# Recognition of the DBL DH domain by a minibinder

The surface covered by this 78-residue minibinder is a largely helical face of the DH domain of the human proto-oncogene DBL, where aliphatic side chains lie among polar and charged ones.

Target sequence: LKNHVLNELIQTERVYVRELYTVLLGYRAEMDNPEMFDLMPPLLRNKKDILFGNMAEIYEFHNDIFLSSLENCAHAPERVGPCFLERKDDFQMYAKYCQNKPRSETIWRKYSECAFFQECQRKLKHRLRLDSYLLKPVQRITKYQLLLKELLKYSKDCEGSALLKKALDAMLDLLKSVNDS

Starting binder: QNPEALKPYVDMMEDLLKEIEGKISDKDKRALERRIRQFREIGSSFYISMFLFIVLSIDISDEALRKARALIDFVENQ

Here is the predicted structure of the unmutated complex.
């Protein structure tokens, strides 16, 4: 059971990194592609940073640093807590993403039916629309909380349990200010 | 935006809040009530996720954890 939770954490991390990459290249980068300009409402062109927030920073952190850190824990479950704790300052970028999300949703609702988004979805062959993918970073935080709680449940190592609990506490601090708003 | 489709999840959020309200501050209770209202009115799964962030930050019963997992499963399938 502990190995199943750890494998789920790592495998879903791989999926998450791929999904972020696909959105950044298949949607965000396409907003700067001249071949797509005729499909875009003019006012949407200037909303790229609001729509995606700091997703590019989140992708870079996970792709360049965090995925490999988790993969190195594949045979050392006791190191999962430390992996999160060592990067707690980097996870603060999620507060910025979540704080921007309502503004992002307003832009999405205004333009959701435009030809640009439909063409991007068609080219990517995605069943889901962009708004589902824009929610993935928010979902990822709750998934980490769940998987860490489950891993702690099966931990027999007192030191490993303490570090996992500290990692859960750090994730709480991460979004506390967003919810206080 | 089918209100009937959202109702089971709104009910689950309300039941979960009722189970834990004695374990949380008044500030956190108001935050959770706000997230339920936002989900009911706007329909975005974002507000379920923000609701769960508070819930998953505290020690909760196995029953509450099962409700939280059901909400996570719903959000992930949107």
């Amino acid at each position: 059971l502990k190995n199943h939770v750890l494998n789920e954490l790592i495998q879903t991390e791989r999926v998450y990194v791929r999904e972020l990459y696909t959105v950044l290249l298949g949607y965000r980068a396409e907003m700067d592609n001249p071949e797509m300009f005729d499909l875009m409402p003019p006012l949407l062109r200037n909303k790229k940073d609001i729509l995606f927030g700091n997703m590019a920073e989140i992708y870079e952190f996970h792709n360049d640093i965090f995925l490999s850190s988790l993969e190195n824990c594949a045979h050392a479950p006791e190191r999962v807590g430390p992996c999160f704790l060592e990067r707690k300052d980097d996870f603060q970028m999620y507060a910025k993403y979540c704080q921007n999300k309502p503004r992002s949703e307003t832009i999405w609702r205004k333009y959701s039916e435009c030809a640009f988004f439909q063409e991007c979805q068609r080219k990517l062959k995605h069943r889901l629309r962009l708004d589902s993918y824009l929610l993935k970073p928010v979902q990822r935080i709750t998934k980490y909380q769940l998987l860490l709680k489950e891993l702690l449940k099966y931990s027999k190592d007192c030191e490993g349990s303490a570090l996992l609990k500290k990692a859960l506490d750090a994730m709480l601090d991460l979004l506390k200010s967003v919810n206080d708003s | 935006q089918n209100p009937e489709a959202l109702k089971p999840y709104v009910d689950m959020m309300e039941d979960l809040l009722k189970e834990i309200e004695g374990k949380i501050s008044d500030k956190d209770k108001r935050a959770l009530e706000r997230r339920i209202r936002q989900f009911r009115e706007i329909g975005s799964s974002f507000y379920i996720s923000m609701f769960l962030f508070i819930v998953l930050s505290i020690d909760i019963s196995d029953e509450a954890l099962r409700k939280a997992r059901a909400l996570i499963d719903f959000v992930e399938n949107q």

Every structure and effect on binding described here comes from computation, not experiment. Each trial is compared with the parent sequence, the best design so far. Residues cited with numbers up to 78 are the binder's; those with higher numbers are the target's.

## Trial 1

Once p.Ser49Arg and p.Met50Tyr are introduced, binding is expected to decrease. In helix 3, Arg49 reaches target Leu135 and Gln139, but Tyr50 gives up methionine's packing against Val178. The binder shifts and loses polar bonds to Asn179 and Asp180; neither mutation can be blamed alone.

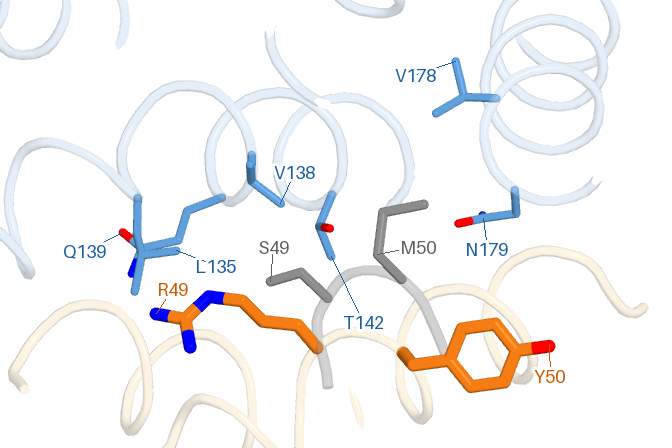
Mutations p.Ser49Arg and p.Met50Tyr appear near Leu135 and Val178, with old side chains gray, new ones orange and target residues blue. Each close-up shows one of several predicted models, with close polar atoms joined by dashes; only those that persist from model to model count as bonds in the text.

## Trial 2

For p.Tyr47Trp, predicted binding is on par with the parent sequence. This helix 3 residue trades a glancing contact with target Pro102 for packing against Ser181. Polar bonds from helix 2 rearrange, with gains apparently offsetting losses.

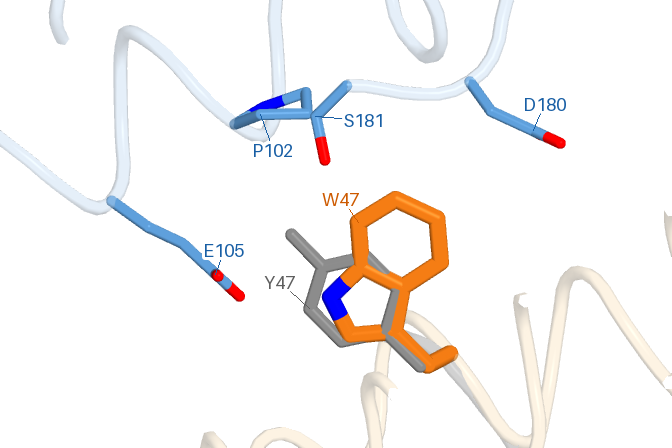
Mutation p.Tyr47Trp is shown with target Pro102 and Ser181.

## Trial 3

Together, p.Phe46Tyr and p.Glu76Tyr seem to diminish modelled affinity. Tyr46 in helix 3 loses target Pro102 and Val138, while Tyr76 in helix 4 exchanges a salt bridge to Lys143 for packing and hydrogen bonds. The binder shifts, perhaps because the hydroxyl at 46 suits its largely nonpolar site poorly.

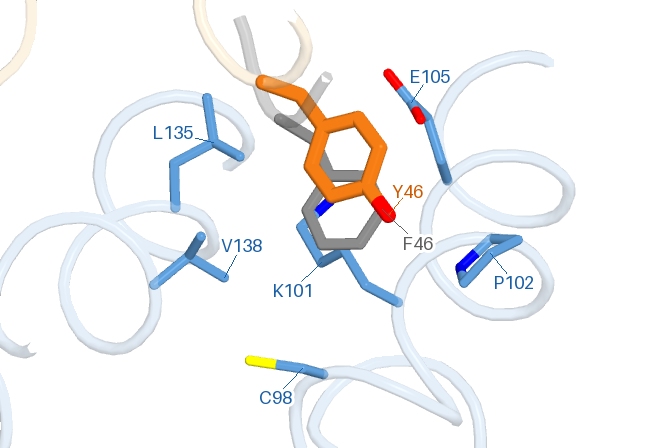
Mutation p.Phe46Tyr is shown with target Lys101, Pro102 and Val138.

## Trial 4

The prediction is that p.Arg35Tyr leaves binding unchanged. Tyrosine preserves this helix 2 position's hydrogen bond to target Asn179, suggesting that the positive charge is dispensable.

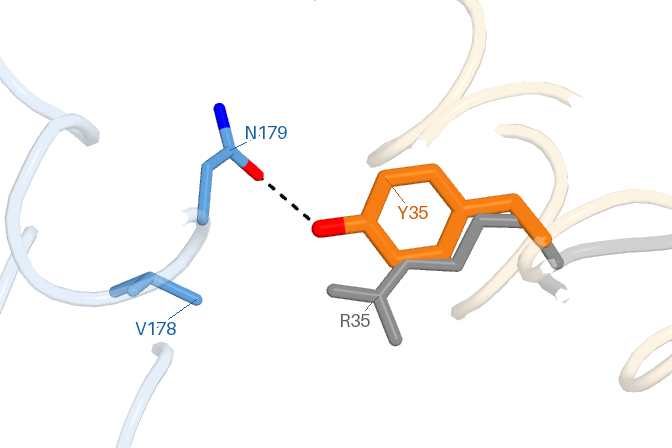
Mutation p.Arg35Tyr is shown with target Val178 and Asn179.

## Trial 5

Given p.Ala31Val and p.Arg35Phe, the model expects unaltered binding. In helix 2, Val31 finds no lasting contact, and Phe35 rests against target Asn179 without hydrogen bonding. Even that bond appears replaceable.

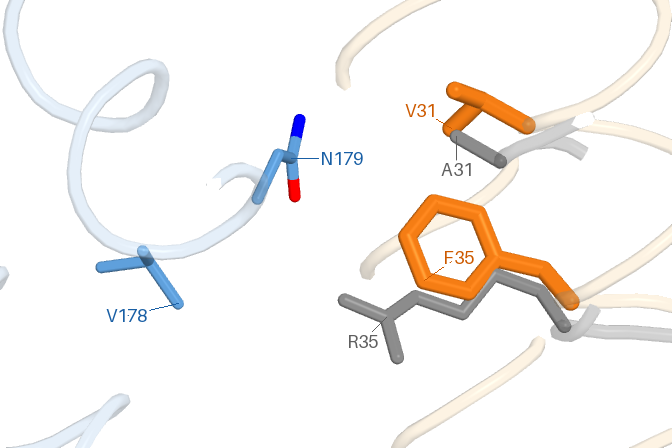
Mutations p.Ala31Val and p.Arg35Phe are shown with target Asn179.

## Trial 6

With p.Phe53Met, binding is expected to increase. Methionine in helix 3 keeps target Ile141 and Leu175, relinquishes Met171 and Leu172, and adds packing against Thr142 and a backbone hydrogen bond to Gln145. A flexible chain may fit this hydrophobic patch better than a rigid ring. The mutation enters the parent sequence.

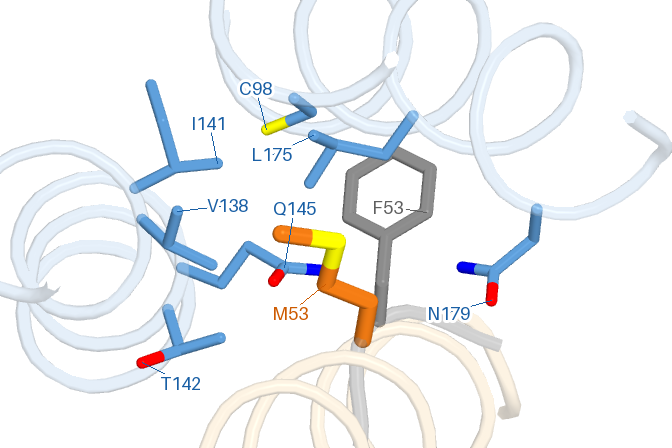
Mutation p.Phe53Met is shown with target Ile141, Thr142 and Leu175.

## Trial 7

For p.Ser45Met, p.Ser49Asp and p.Met50Leu together, predicted binding is slightly stronger. Two helix 3 serines that only graze the target give way to larger residues: Met45 lies against target Leu135, and Asp49 against Val138 and Gln139. Leu50 trades packing on Val178 and Asn179 for a backbone hydrogen bond to the latter. All three are carried forward, their separate shares unresolved here.

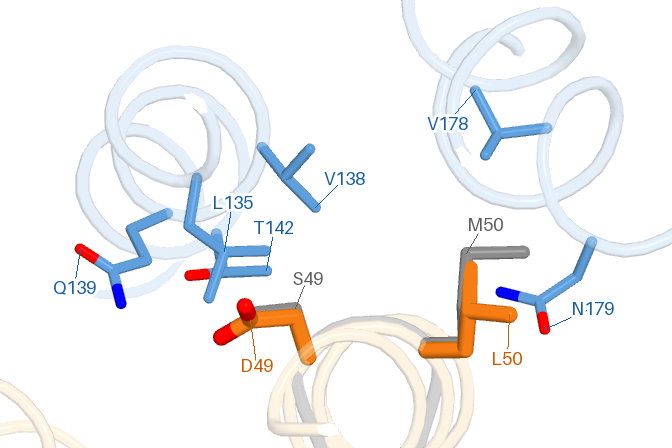
Mutations p.Ser49Asp and p.Met50Leu are shown with target Val138, Gln139 and Asn179.

## Trial 8

The mutation p.Leu56Asp seems to diminish computed affinity sharply. Leu56, late in helix 3, spans target Thr142, Gln145, Leu146 and Lys149. Aspartate still forms hydrogen bonds but packs only against Gln145. Lost nonpolar contact and the cost of stripping water from a carboxylate probably explain the drop.

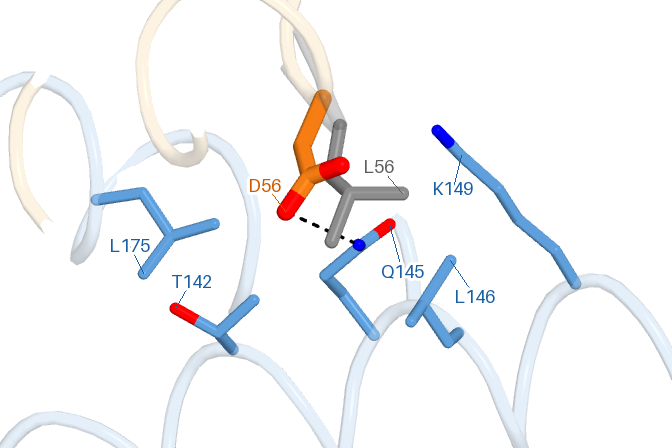
Mutation p.Leu56Asp is shown with target Gln145, Leu146 and Lys149.

## Trial 9

The prediction is that p.Ile42Gln strengthens binding. Isoleucine at this helix 2 position has no persistent target contact, and glutamine merely brushes target Arg109. Contacts elsewhere come and go without clearly explaining the gain. Gln42 joins the parent sequence.

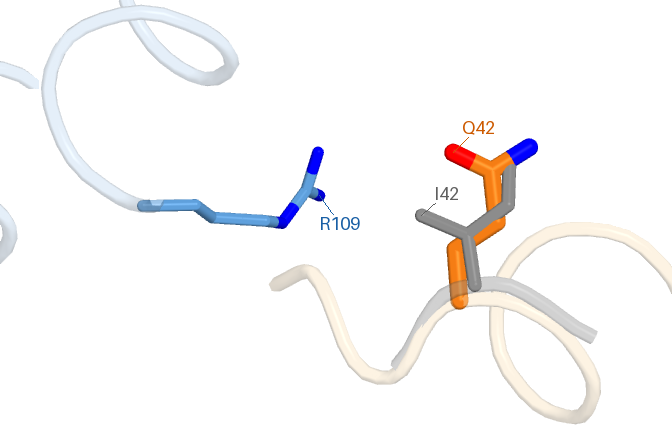
Mutation p.Ile42Gln is shown with target Arg109.

## Trial 10

Given p.Asp49Gln and p.Leu65Phe, the model expects unaltered binding. Gln49 keeps aspartate's hydrogen bond to target Thr142 and extends to Leu135, while Phe65 in helix 4 covers the same Leu146, Lys149 and Glu150 as leucine. Both appear to do their predecessors' work, and neither is retained.

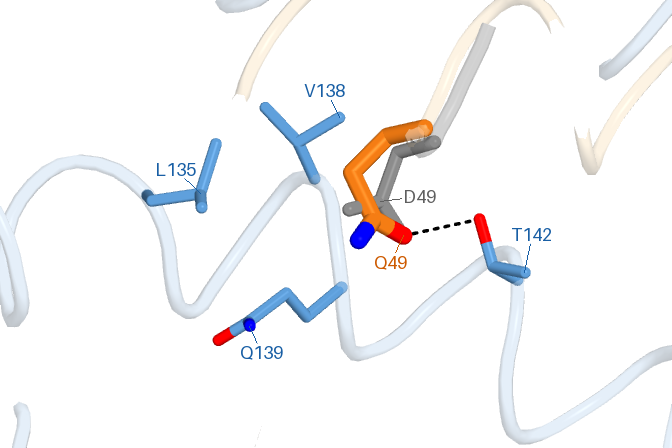
Mutation p.Asp49Gln is shown with target Leu135 and Thr142.

## Trial 11

Once p.Leu50Arg is introduced, binding is expected to decrease. Arginine hydrogen bonds to the target backbone at Val178 and Asn179, but binder Arg35 loses its bonds to Asn179. The two positive side chains may compete for one site.

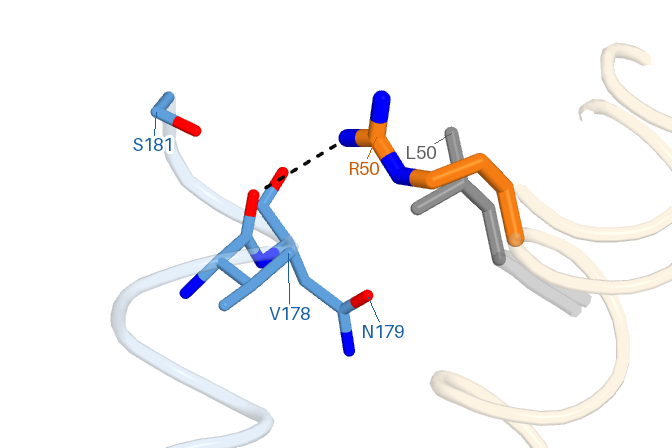
Mutation p.Leu50Arg is shown with target Val178 and Asn179.

## Trial 12

For p.Leu50Tyr with p.Asp62Lys, predicted binding matches that of the parent sequence. Tyr50 leaves target Asn179 for Cys98 and Val178, while Lys62 in helix 4 stays against Lys153. Binder Met45 and Phe46 lose Leu135, possibly cancelling any gain.

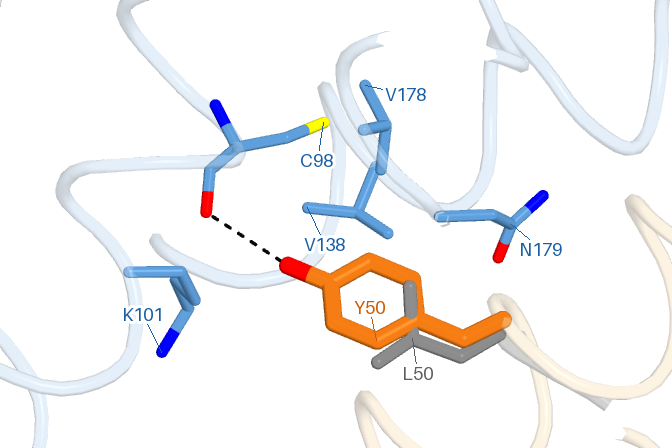
Mutation p.Leu50Tyr is shown with target Cys98 and Val178.

## Trial 13

Alone, p.Glu76Tyr seems to leave modelled affinity intact. Packing against target Gln139 and Lys143, plus a hydrogen bond to the Gln139 backbone, replaces the salt bridge. This points to Tyr46 as the likelier liability in trial 3, although the parent sequence has since changed.

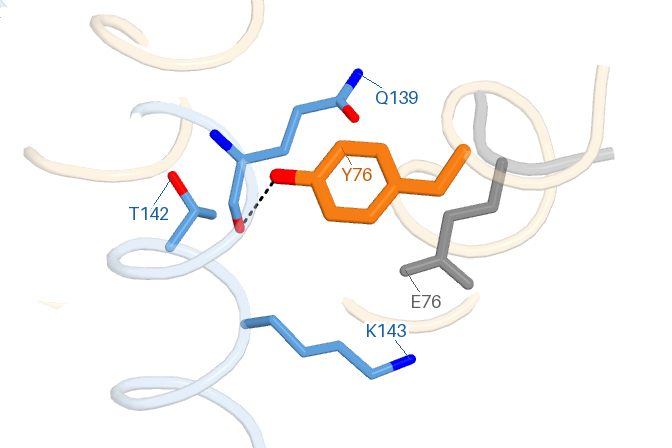
Mutation p.Glu76Tyr is shown with target Gln139 and Lys143.

## Trial 14

The prediction is that p.Ser57Tyr leaves binding unchanged. At the end of helix 3, tyrosine lies against target Leu172 and Lys176, where serine hardly reaches the surface. Binder Leu56 meanwhile loses Leu146, which may offset the added contact.

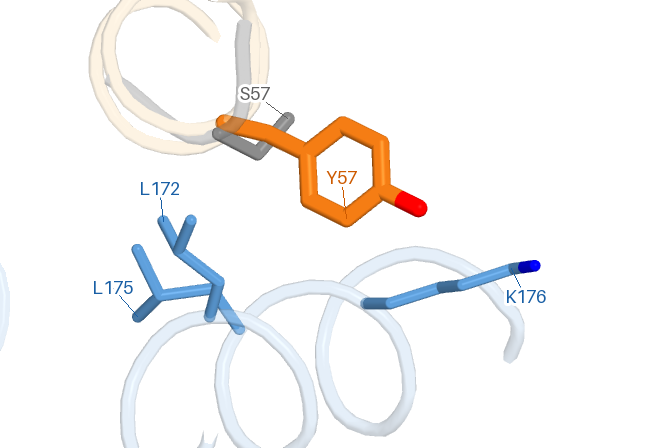
Mutation p.Ser57Tyr is shown with target Leu172 and Lys176.

## Trial 15

Given p.Ser57Lys and p.Ile58Asn, the model expects slightly improved binding. Lys57 rests on target Leu172, presumably through its methylene groups, and Asn58 in the following loop keeps the backbone hydrogen bond to Lys149. Binder Asp62 also gains a salt bridge to Lys153. The pair is carried forward, with neither credited alone.

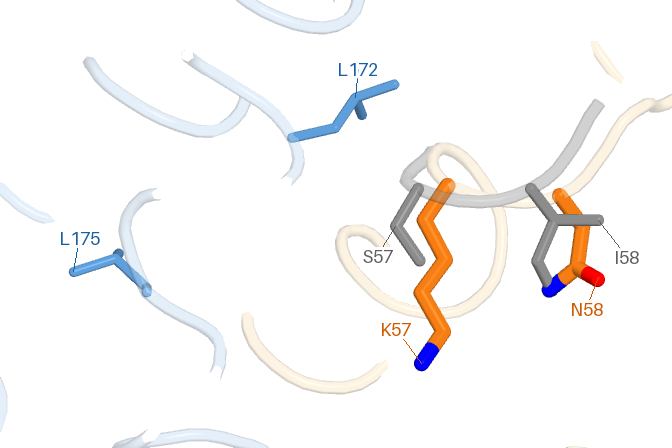
Mutations p.Ser57Lys and p.Ile58Asn are shown with target Leu172 and Leu175.

## Trial 16

With p.Leu50Met, p.Met53Leu and p.Leu65Phe, binding is expected to decrease. Met50 keeps leucine's contacts and Phe65 adds target Leu146, but Leu53 loses Ile141 and holds only Leu175. The shorter, branched chain at 53 is a plausible cause, though it is not tested alone.

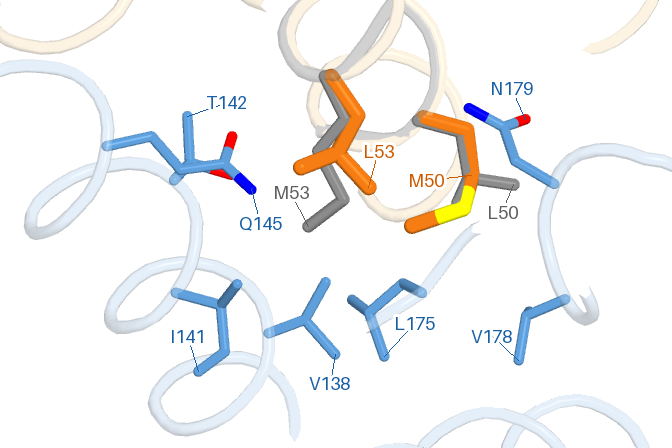
Mutations p.Met53Leu and p.Leu50Met are shown with target Ile141, Leu175 and Asn179.

## Trial 17

The reversion p.Met45Ser seems to diminish computed affinity greatly. Serine only skims target Leu135, and neighbouring binder residues Ser44 and Phe46 lose their contacts with Glu105 and Lys101, respectively. Methionine therefore appears to anchor the start of helix 3.

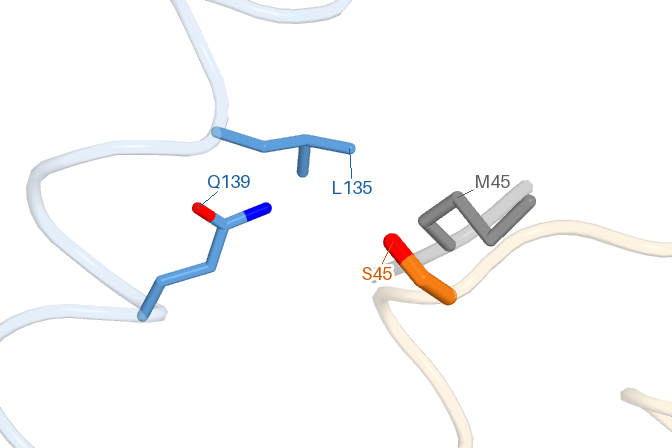
Mutation p.Met45Ser is shown with target Leu135 and Gln139.

## Trial 18

The prediction is that p.Ser44Asn with p.Leu56Tyr weakens binding. Asn44 preserves the loop's hydrogen bond to target Glu105, and Tyr56 touches more of the target than leucine does. However, binder Met45 loses Leu135, and some bonds to Asn179 disappear. The bulky ring may unseat helix 3, although Asn44 could contribute.

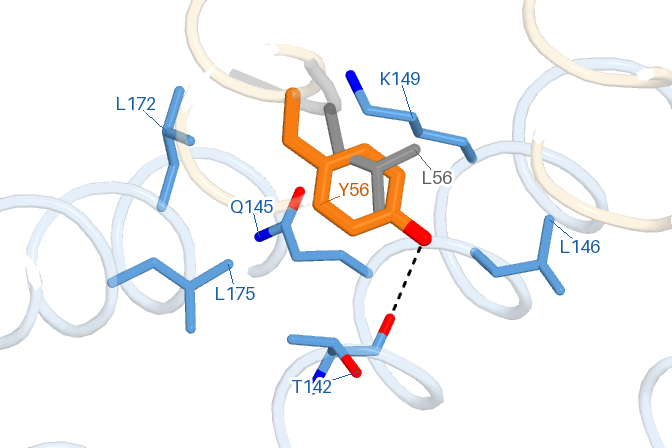
Mutation p.Leu56Tyr is shown with target Thr142, Gln145 and Lys149.

## What the target asks of a binder

The best design emerges from trial 15 and is predicted to bind far better than the starting binder. It carries p.Ile42Gln, p.Ser45Met, p.Ser49Asp, p.Met50Leu, p.Phe53Met, p.Ser57Lys and p.Ile58Asn.

Final binder: QNPEALKPYVDMMEDLLKEIEGKISDKDKRALERRIRQFREQGSMFYIDLFLMIVLKNDISDEALRKARALIDFVENQ

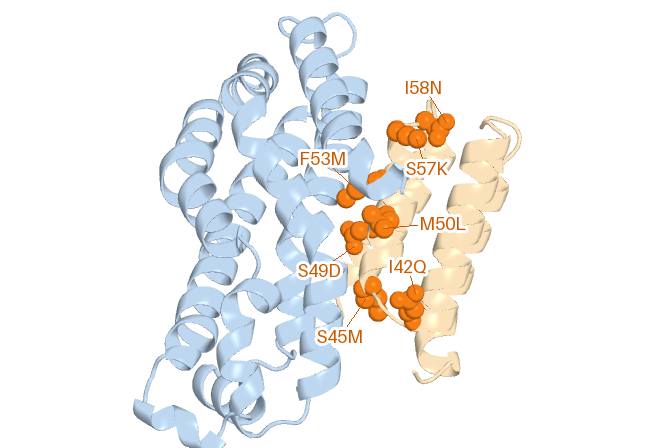
The final complex shows the target in pale blue, the binder in pale orange and the mutated side chains as orange spheres.

The predictions favor a well-fitted nonpolar face on binder helix 3: methionine at 45 against target Leu135, probably phenylalanine at 46 against Lys101 and Val138, flexible methionine at 53 against Ile141 and Leu175, and leucine at 56 against Gln145 and Leu146. They also favor glutamine over isoleucine at 42, for reasons the contacts leave unclear.

Around this core, hydrogen bonds reach target Glu105, Thr142, Lys149 and Asn179, and helix 4 forms salt bridges with Lys143, Glu150 and Lys153. These surroundings look more forgiving, since binder positions 35, 47, 57 and 76 accept new aromatic residues without predicted gain or loss.

The predictions argue most strongly against serine at 45 and aspartate at 56, and also against arginine at 50. Arginine at 49, leucine at 53 and tyrosine at 46 or 56 are suspect, though tested only in combinations. On this surface, added contacts seem to help little when they displace those of the core.